The target was ribosome-binding factor A from Buchnera aphidicola, a protein that helps the small ribosomal subunit mature. The site spanned a β-sheet and an adjoining helix, where exposed aromatic and aliphatic side chains lay among basic ones.

Target sequence: MLKGCHRAVKLERNLHKEIAIIIQQRLKDPRLNEFITISEVKLSLDLSYAKIFVTFLKEKNKKKIKLMLFVLQRSSSYIRSILNKNIYLRIVPKLFFIHDVSFLNGIFISKLIDKNMPS

Starting design, a 71-residue helical minibinder: ESLRERFERLLAEYRRLVEEARRAGKATRETYAQLDALEEAAGFKMNEGDLRHSIEMAEFQIEELRAILAQ

Backbone model:
Amino acid sequence: MLKGCHRAVKLERNLHKEIAIIIQQRLKDPRLNEFITISEVKLSLDLSYAKIFVTFLKEKNKKKIKLMLFVLQRSSSYIRSILNKNIYLRIVPKLFFIHDVSFLNGIFISKLIDKNMPS
Amino acid sequence: ESLRERFERLLAEYRRLVEEARRAGKATRETYAQLDALEEAAGFKMNEGDLRHSIEMAEFQIEELRAILAQ
């Protein structure tokens, strides 16, 4: 029986849980002083990397959000080292943190509105 | 070519591919979020480790988007 899809789904769920705990409890960088929520974990097909989609619940300042995302990216090796101890994997995937704004930046919406107004 | 220069060239290539995907109707929310991640990284002073990480991210994103565009 092929079990690759089940393994990937189980790993995504485990990564989601464990990374959320690590961010909340183990990253003590003062620049990460807001609540960070993981909205989604997507593994590559070969399980060599994971895209970690994050939201920032109470932060609206775009510059601070950019800084927090940069700090998360810089922390990926540290997070992987903790994951290696907590999850029994041969190779822990590389972690790429992505800000999950459901946006079309206001740019697309603004452009669409402008084009449709004369009609 | 420095690591910074290599990253900037990969970012320029990814921008071009994103525009191509937009015109083809294949750009998604994830496509733009990934571009923003690279653009935002480019705005910070990065050490060698940061640059190697960002280069890897750009390379994976380029390969993925090229595959999408080839469909």
């Amino acid at each position: 029986m092929l079990k690759g899809c089940h393994r990937a789904v189980k790993l995504e769920r485990n990564l989601h849980k464990e990374i959320a705990i690590i961010i909340q409890q183990r990253l003590k960088d003062p620049r990460l002083n807001e609540f960070i929520t993981i909205s989604e974990v997507k593994l590559s097909l070969d399980l060599s990397y994971a895209k970690i989609f994050v939201t920032f619940l109470k932060e609206k300042n775009k510059k601070k959000i950019k800084l927090m995302l940069f700090v998360l990216q810089r922390s990926s090796s540290y997070i992987r080292s903790i994951l290696n101890k907590n999850i029994y994997l041969r190779i822990v995937p590389k972690l790429f943190f992505i800000h999950d704004v459901s946006f079309l930046n206001g740019i697309f919406i603004s452009k669409l509105i402008d084009k449709n107004m004369p009609s | 070519e420095s690591l910074r220069e290599r990253f900037e060239r990969l970012l320029a290539e990814y921008r071009r591919l994103v525009e191509e995907a937009r015109r083809a109707g294949k750009a998604t929310r994830e496509t733009y979020a990934q571009l923003d991640a690279l653009e935002e990284a480019a705005g910070f002073k990065m050490n060698e480790g940061d640059l190697r990480h960002s280069i890897e991210m750009a390379e994976f994103q380029i390969e993925e988007l090229r595959a999408i565009l080839a469909q």

All structures and effects on binding were computational predictions, not measurements. Below, residues belong to the binder unless assigned to the target.

## Candidate 1

Ala33 to Arg and Ala37 to Val, in helix 2, were combined with Phe44 to Tyr in the following loop. The alanines had grazed target Phe97, Ile98 and His99, while Phe44 lay against target Lys66, Leu67 and Phe70. The candidate ranked much worse than the start. It could not be placed reliably on the target, leaving the cause unresolved.

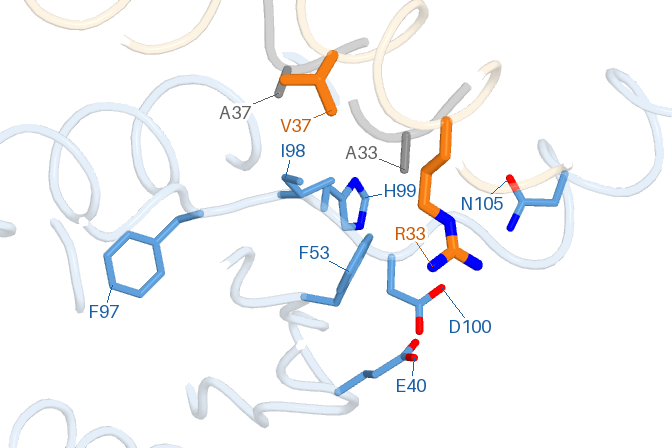
Ala33 to Arg and Ala37 to Val near target Phe97, Ile98 and His99, with old side chains gray, new ones orange and target residues blue. Here and below, any dashes link polar atoms that lie close in one sampled model; the text follows the consensus of the predictions, so the two can differ.

## Candidate 2

Gln34 to Ser shortened a helix 2 residue that hydrogen-bonded to target Lys51 and rested on target Ile98. The candidate was predicted to bind much more tightly and became the best design so far. Ser34 made only glancing contact, but Gln61 now bonded to target Lys51, and Ala37 and Leu38 replaced His53 and Phe60 against target Phe96. The smaller side chain may have let helix 2 settle against the sheet.

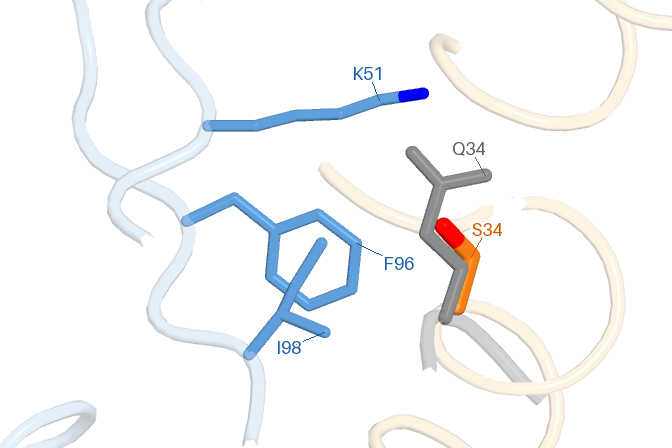
Gln34 to Ser beside target Lys51, Phe96 and Ile98.

## Candidate 3

Glu30 to Gln neutralized a helix 2 residue that touched target Phe53 and formed salt bridges with target Lys42 and Lys51. The swap was predicted to impair binding severely relative to candidate 2. No dependable complex emerged. Because glutamine is nearly the size of glutamate, the lost charge was the likely cause.

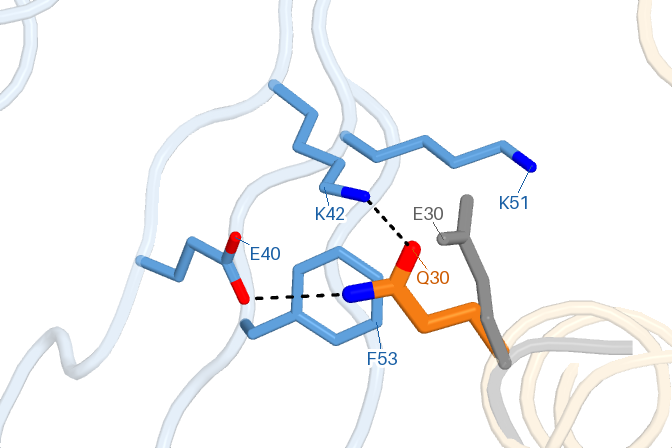
Glu30 to Gln near target Lys42, Lys51 and Phe53.

## Candidate 4

Ala33 to Tyr, Phe44 to Met and Phe60 to Tyr were tried together. Ala33 had made little contact, Phe44 covered the target helix, and Phe60, in helix 3, met target Tyr49 and Lys94. The candidate ranked far worse. Tyr33 reached target Phe53, Val101 and Ser102, but Met44 kept only target Phe70, and Ala37 and Leu38 left target Phe96. Bulk at position 33 or poorer loop packing could have contributed.

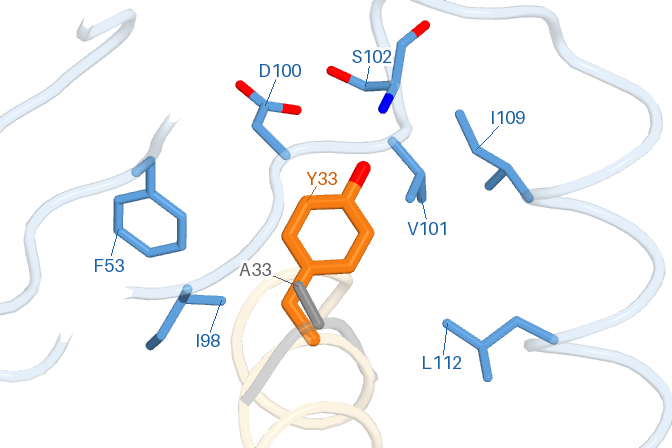
Ala33 to Tyr among target Phe53, Val101 and Ser102.

## Candidate 5

Met57 to Ala trimmed a helix 3 side chain lying on target Phe96. Predicted binding was much weaker. Ala57 still touched that ring, but Phe60 shifted, Met46 left target Phe70, and Gln61 lost its hydrogen bond. Methionine's length probably helped seat the whole binder.

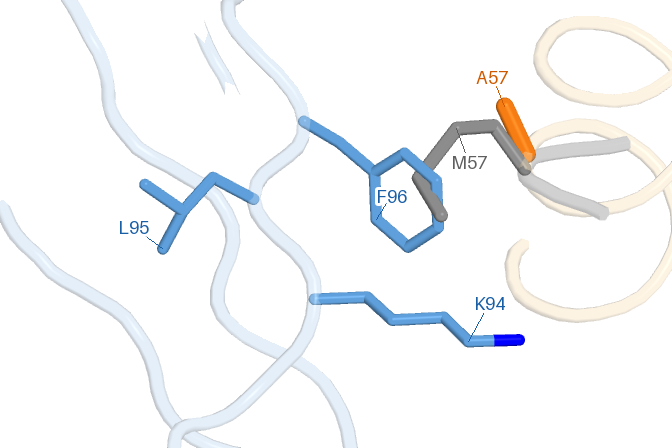
Met57 to Ala beside target Lys94, Leu95 and Phe96.

## Candidate 6

Ser34 to Glu was paired with Glu56 to Val. Ser34 had skimmed the sheet, while Glu56, in helix 3, formed a salt bridge with target Lys94. The pair ranked much worse and gave no reliable binding arrangement. Renewed crowding at position 34 and loss of the salt bridge were both plausible causes.

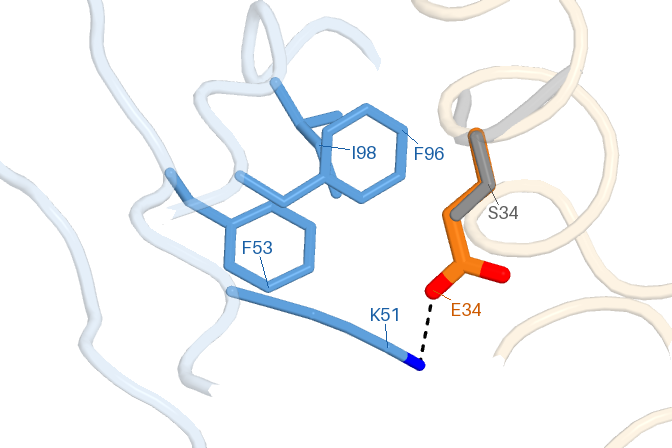
Ser34 to Glu near target Lys51, Phe53, Phe96 and Ile98.

## Candidate 7

Glu30 to Lys, Glu40 to Lys and Phe60 to Ala altered three contacts. Glu30 had paired with target Lys42 and Lys51, Glu40 in helix 2 touched target Lys66, and Phe60 met target Tyr49 and Lys94. The swaps were predicted to impair binding greatly. The binder's placement was uncertain, but the new lysines may have been repelled by the basic site, compounding the loss of an aromatic ring.

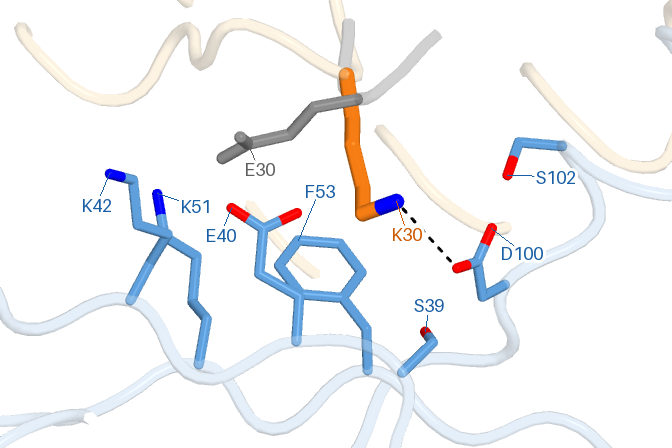
Glu30 to Lys near target Lys42, Lys51 and Phe53.

## Candidate 8

Asp36 to Glu in helix 2 accompanied His53 to Glu in helix 3. Asp36 had no consistent partner, whereas His53 leaned on target Gln73 and hydrogen-bonded to it and to target Ser76. The candidate ranked far worse. Glu53 kept the hydrogen bonds but not the packing, and Glu36 merely brushed target Phe108. The histidine ring may therefore have mattered, although neither swap was tested alone.

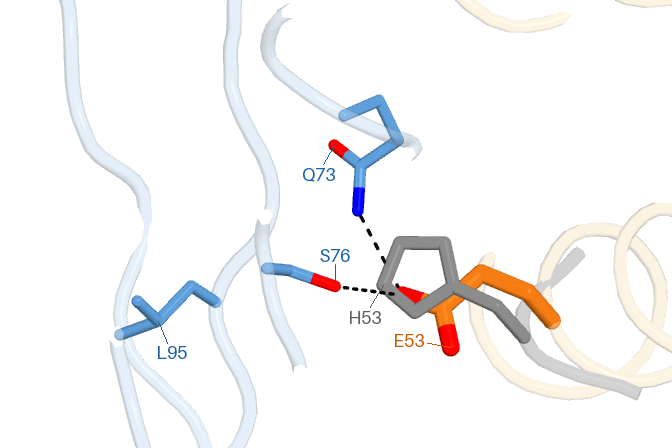
His53 to Glu beside target Gln73, Ser76 and Leu95.

## Candidate 9

Arg29 to Gln, Glu40 to Asp and Phe44 to His were combined. Arg29, in helix 2, had touched target Ser102, Glu40 met target Lys66, and Phe44 covered target Lys66, Leu67 and Phe70. The candidate ranked better than candidate 2, and all three swaps were carried forward. Gln29 added target Val101, Asp40 formed a salt bridge with target Lys66, and His44 retained target Leu67 and Phe70. His53 and Phe60 also returned to target Phe96 in place of Ala37 and Leu38. The salt bridge may have helped, but no swap could be credited individually.

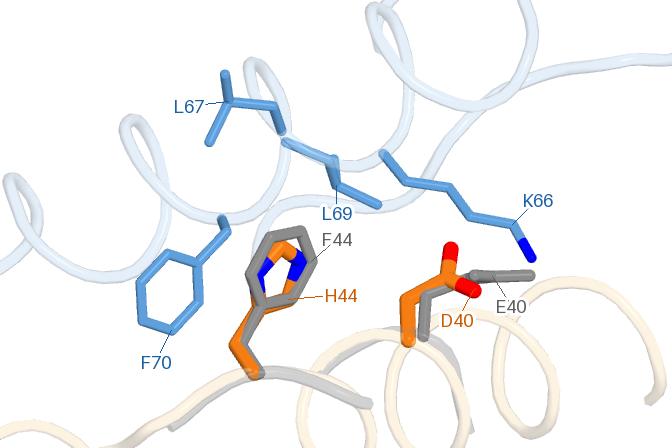
Phe44 to His and Glu40 to Asp near target Lys66, Leu67 and Phe70.

## Candidate 10

Met46 to Val changed a loop residue resting on target Phe70. The candidate was predicted to bind much more weakly than candidate 9. Val46 still reached the ring, but Asp50 lost it and His44 left target Leu67. The shorter, branched side chain probably disturbed the fit of the loop.

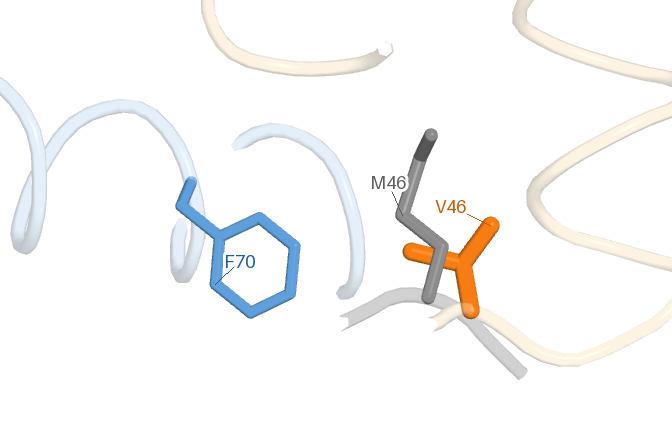
Met46 to Val beside target Phe70.

## Candidate 11

Gln29 to Arg was coupled with His53 to Glu. Gln29 had contacted target Val101 and Ser102, and His53 lay against target Gln73 and Phe96. The result ranked much worse. Arg29 kept only target Val101, Glu53 kept only a hydrogen bond to target Gln73, and Met46 and Asp50 no longer lay against target Phe70. As in candidate 8, removal of the histidine was a plausible but unisolated cause.

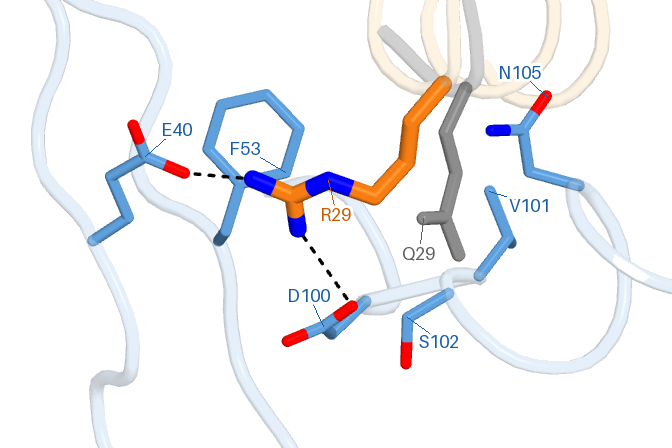
Gln29 to Arg near target Val101 and Ser102, with the old binder laid onto the new pose.

## Candidate 12

Phe60 to Tyr added a hydroxyl to the ring contacting target Tyr49 and Phe96. Predicted binding was essentially unchanged, and Phe60 was retained. Tyr60 had the same partners, suggesting that the hydroxyl was tolerated but added little.

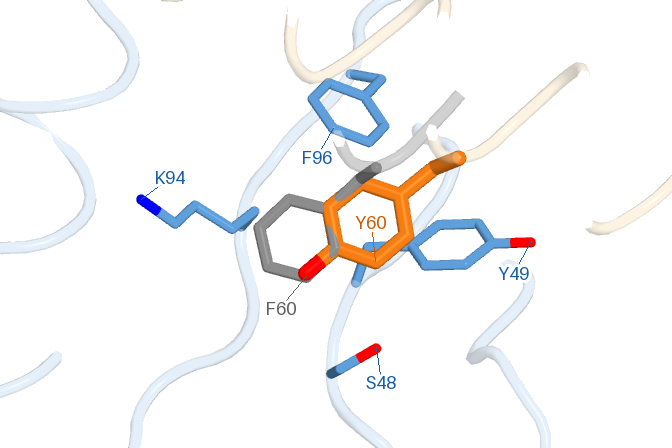
Phe60 to Tyr beside target Tyr49 and Phe96.

## Candidate 13

His44 to Ile, Lys45 to Trp and Glu56 to Tyr were made together. His44 had met target Leu67 and Phe70, its loop neighbor Lys45 grazed target Phe70 and Arg74, and Glu56 paired with target Lys94. The candidate ranked far worse, with no trustworthy model of the complex. Like candidate 6 it lacked the charge at position 56, but the loop swaps could also have been responsible.

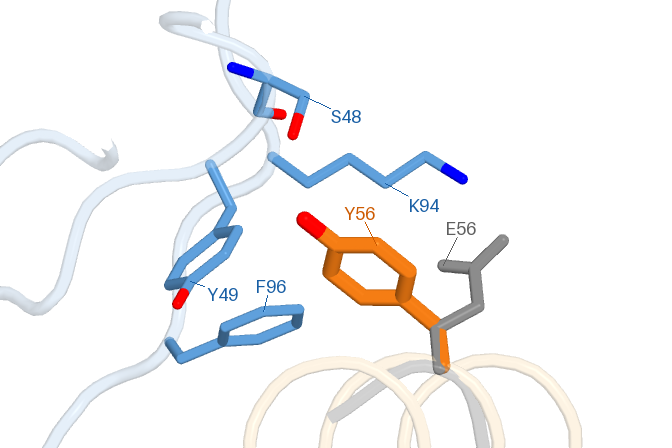
Glu56 to Tyr near target Lys94 and Phe96, with the variant laid onto the earlier design's pose.

## Candidate 14

Asp40 to Thr and His44 to Phe replaced the acid paired with target Lys66 and the ring on target Leu67 and Phe70. The swaps were predicted to improve binding over candidate 9, making this the best design so far. Thr40 lay against target Lys66 and Leu69, and Phe44 again spanned target Lys66, Leu67 and Phe70. Their combined nonpolar contact apparently outweighed the lost salt bridge.

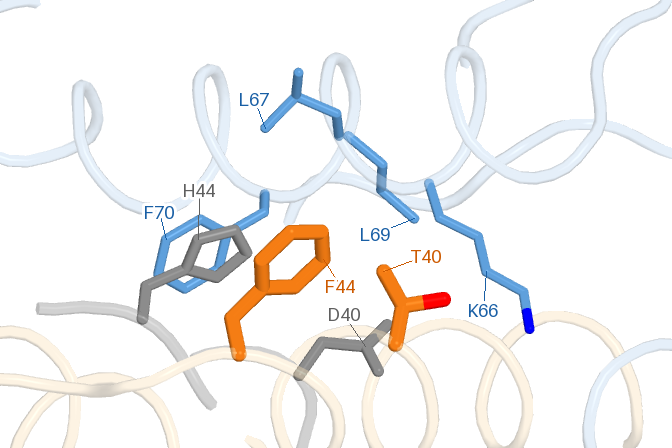
His44 to Phe and Asp40 to Thr beside target Lys66, Leu67, Leu69 and Phe70.

## Candidate 15

Asp36 to Ser was paired with Phe44 to Lys. Asp36 had lightly touched target Leu69 and His99, while Phe44 covered the target helix. Binding was predicted to be much weaker than for candidate 14. Ser36 had no lasting contact, Lys44 kept only target Phe70, and Thr40 left target Leu69. A positive charge probably suited this hydrophobic patch beside target Lys66 poorly, though Ser36 may have contributed.

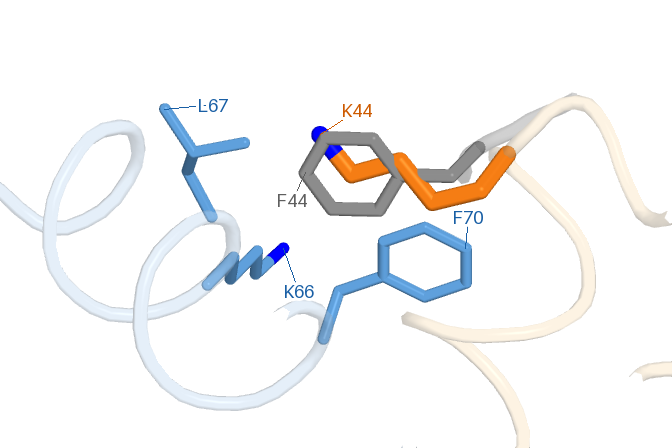
Phe44 to Lys near target Lys66, Leu67 and Phe70.

## Candidate 16

Thr40 to Tyr and Asp50 to Tyr introduced two aromatic rings. Thr40 had met target Lys66 and Leu69, while Asp50, in helix 3, touched target Phe70 and formed a salt bridge with target Arg74. The candidate ranked much worse and could not be positioned with confidence. Crowding or the lost charge pair might have been the cause.

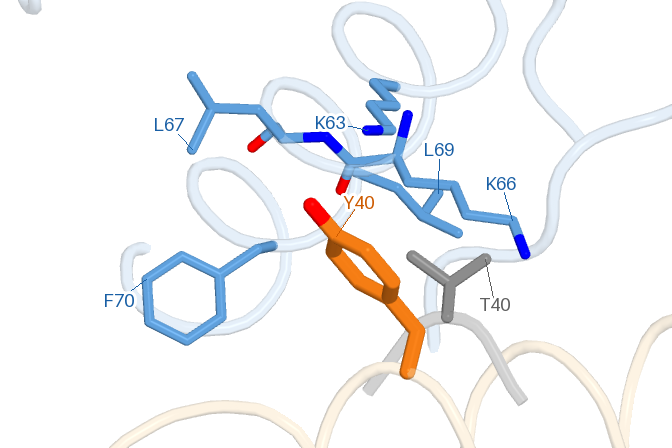
Thr40 to Tyr near target Lys66, Leu69 and Phe70.

## Candidate 17

Asp36 to Gly, Thr40 to Glu and Ala41 to Tyr all fell in helix 2. Thr40 had rested on target Lys66 and Leu69, and the other two made marginal contact. The candidate ranked worse. Tyr41 nestled among target Leu69, Phe70, Gln73 and Phe96 and made hydrogen bonds, but His53 and Phe60 left target Phe96, and Glu40 did not reach target Leu69. Those losses, or glycine's tendency to loosen helices, may have outweighed the gains.

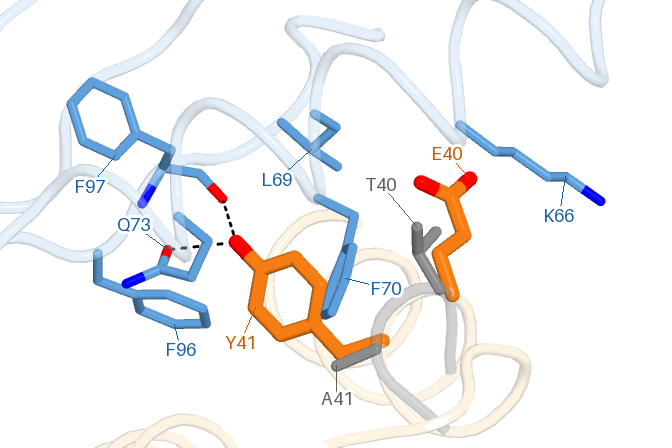
Ala41 to Tyr and Thr40 to Glu among target Lys66, Leu69, Phe70, Gln73 and Phe96.

## Candidate 18

Ala37 to Met enlarged a helix 2 residue lying on target Ile98. The swap was predicted to impair binding. Met37 kept that contact and Gln61 gained a hydrogen bond to target Lys51, but Thr40 left target Leu69. These mixed changes did not clearly explain the result.

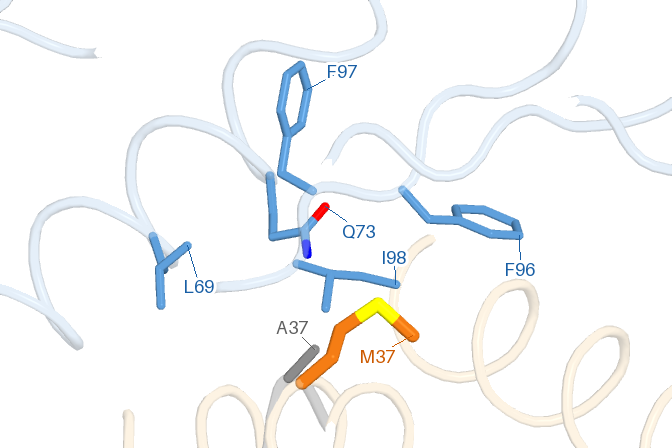
Ala37 to Met near target Leu69, Phe96 and Ile98.

## Final design and site preferences

Candidate 14 was the best overall and ranked far better than the start, differing from it by Arg29 to Gln, Gln34 to Ser and Glu40 to Thr.

Final sequence: ESLRERFERLLAEYRRLVEEARRAGKATQETYASLDALETAAGFKMNEGDLRHSIEMAEFQIEELRAILAQ

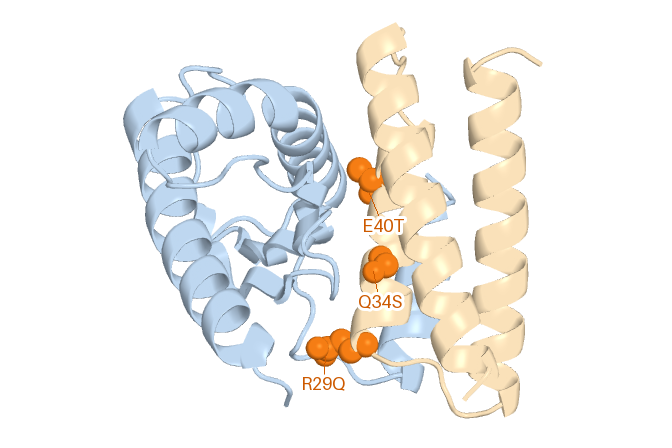
The final complex, with the target pale blue, the binder pale orange and side chains that differ from the start as orange spheres.

The predictions favored acidic residues opposite the target's basic ones. The clearest case was Glu30 against target Lys42 and Lys51. Asp50, Glu56 and Glu64 paired with target Arg74, Lys94 and Lys51, respectively, but were never tested alone.

They also favored long nonpolar or ring-bearing side chains around the target's aromatics: Phe44 and Met46 on target Phe70, His53 and Met57 on target Gln73 and Phe96, and Phe or Tyr at position 60 on target Tyr49 and Phe96. Facing the sheet, small Ser34 and Ala37 were preferred. Gln29 and Thr40 were supported only in combination with other swaps, as was histidine at position 44.

The changes most clearly disfavored were neutralizing Glu30, shortening either interface methionine and enlarging position 34 or 37. Combined swaps also argued, less directly, against Glu at position 53 and against new positive charges facing this basic site.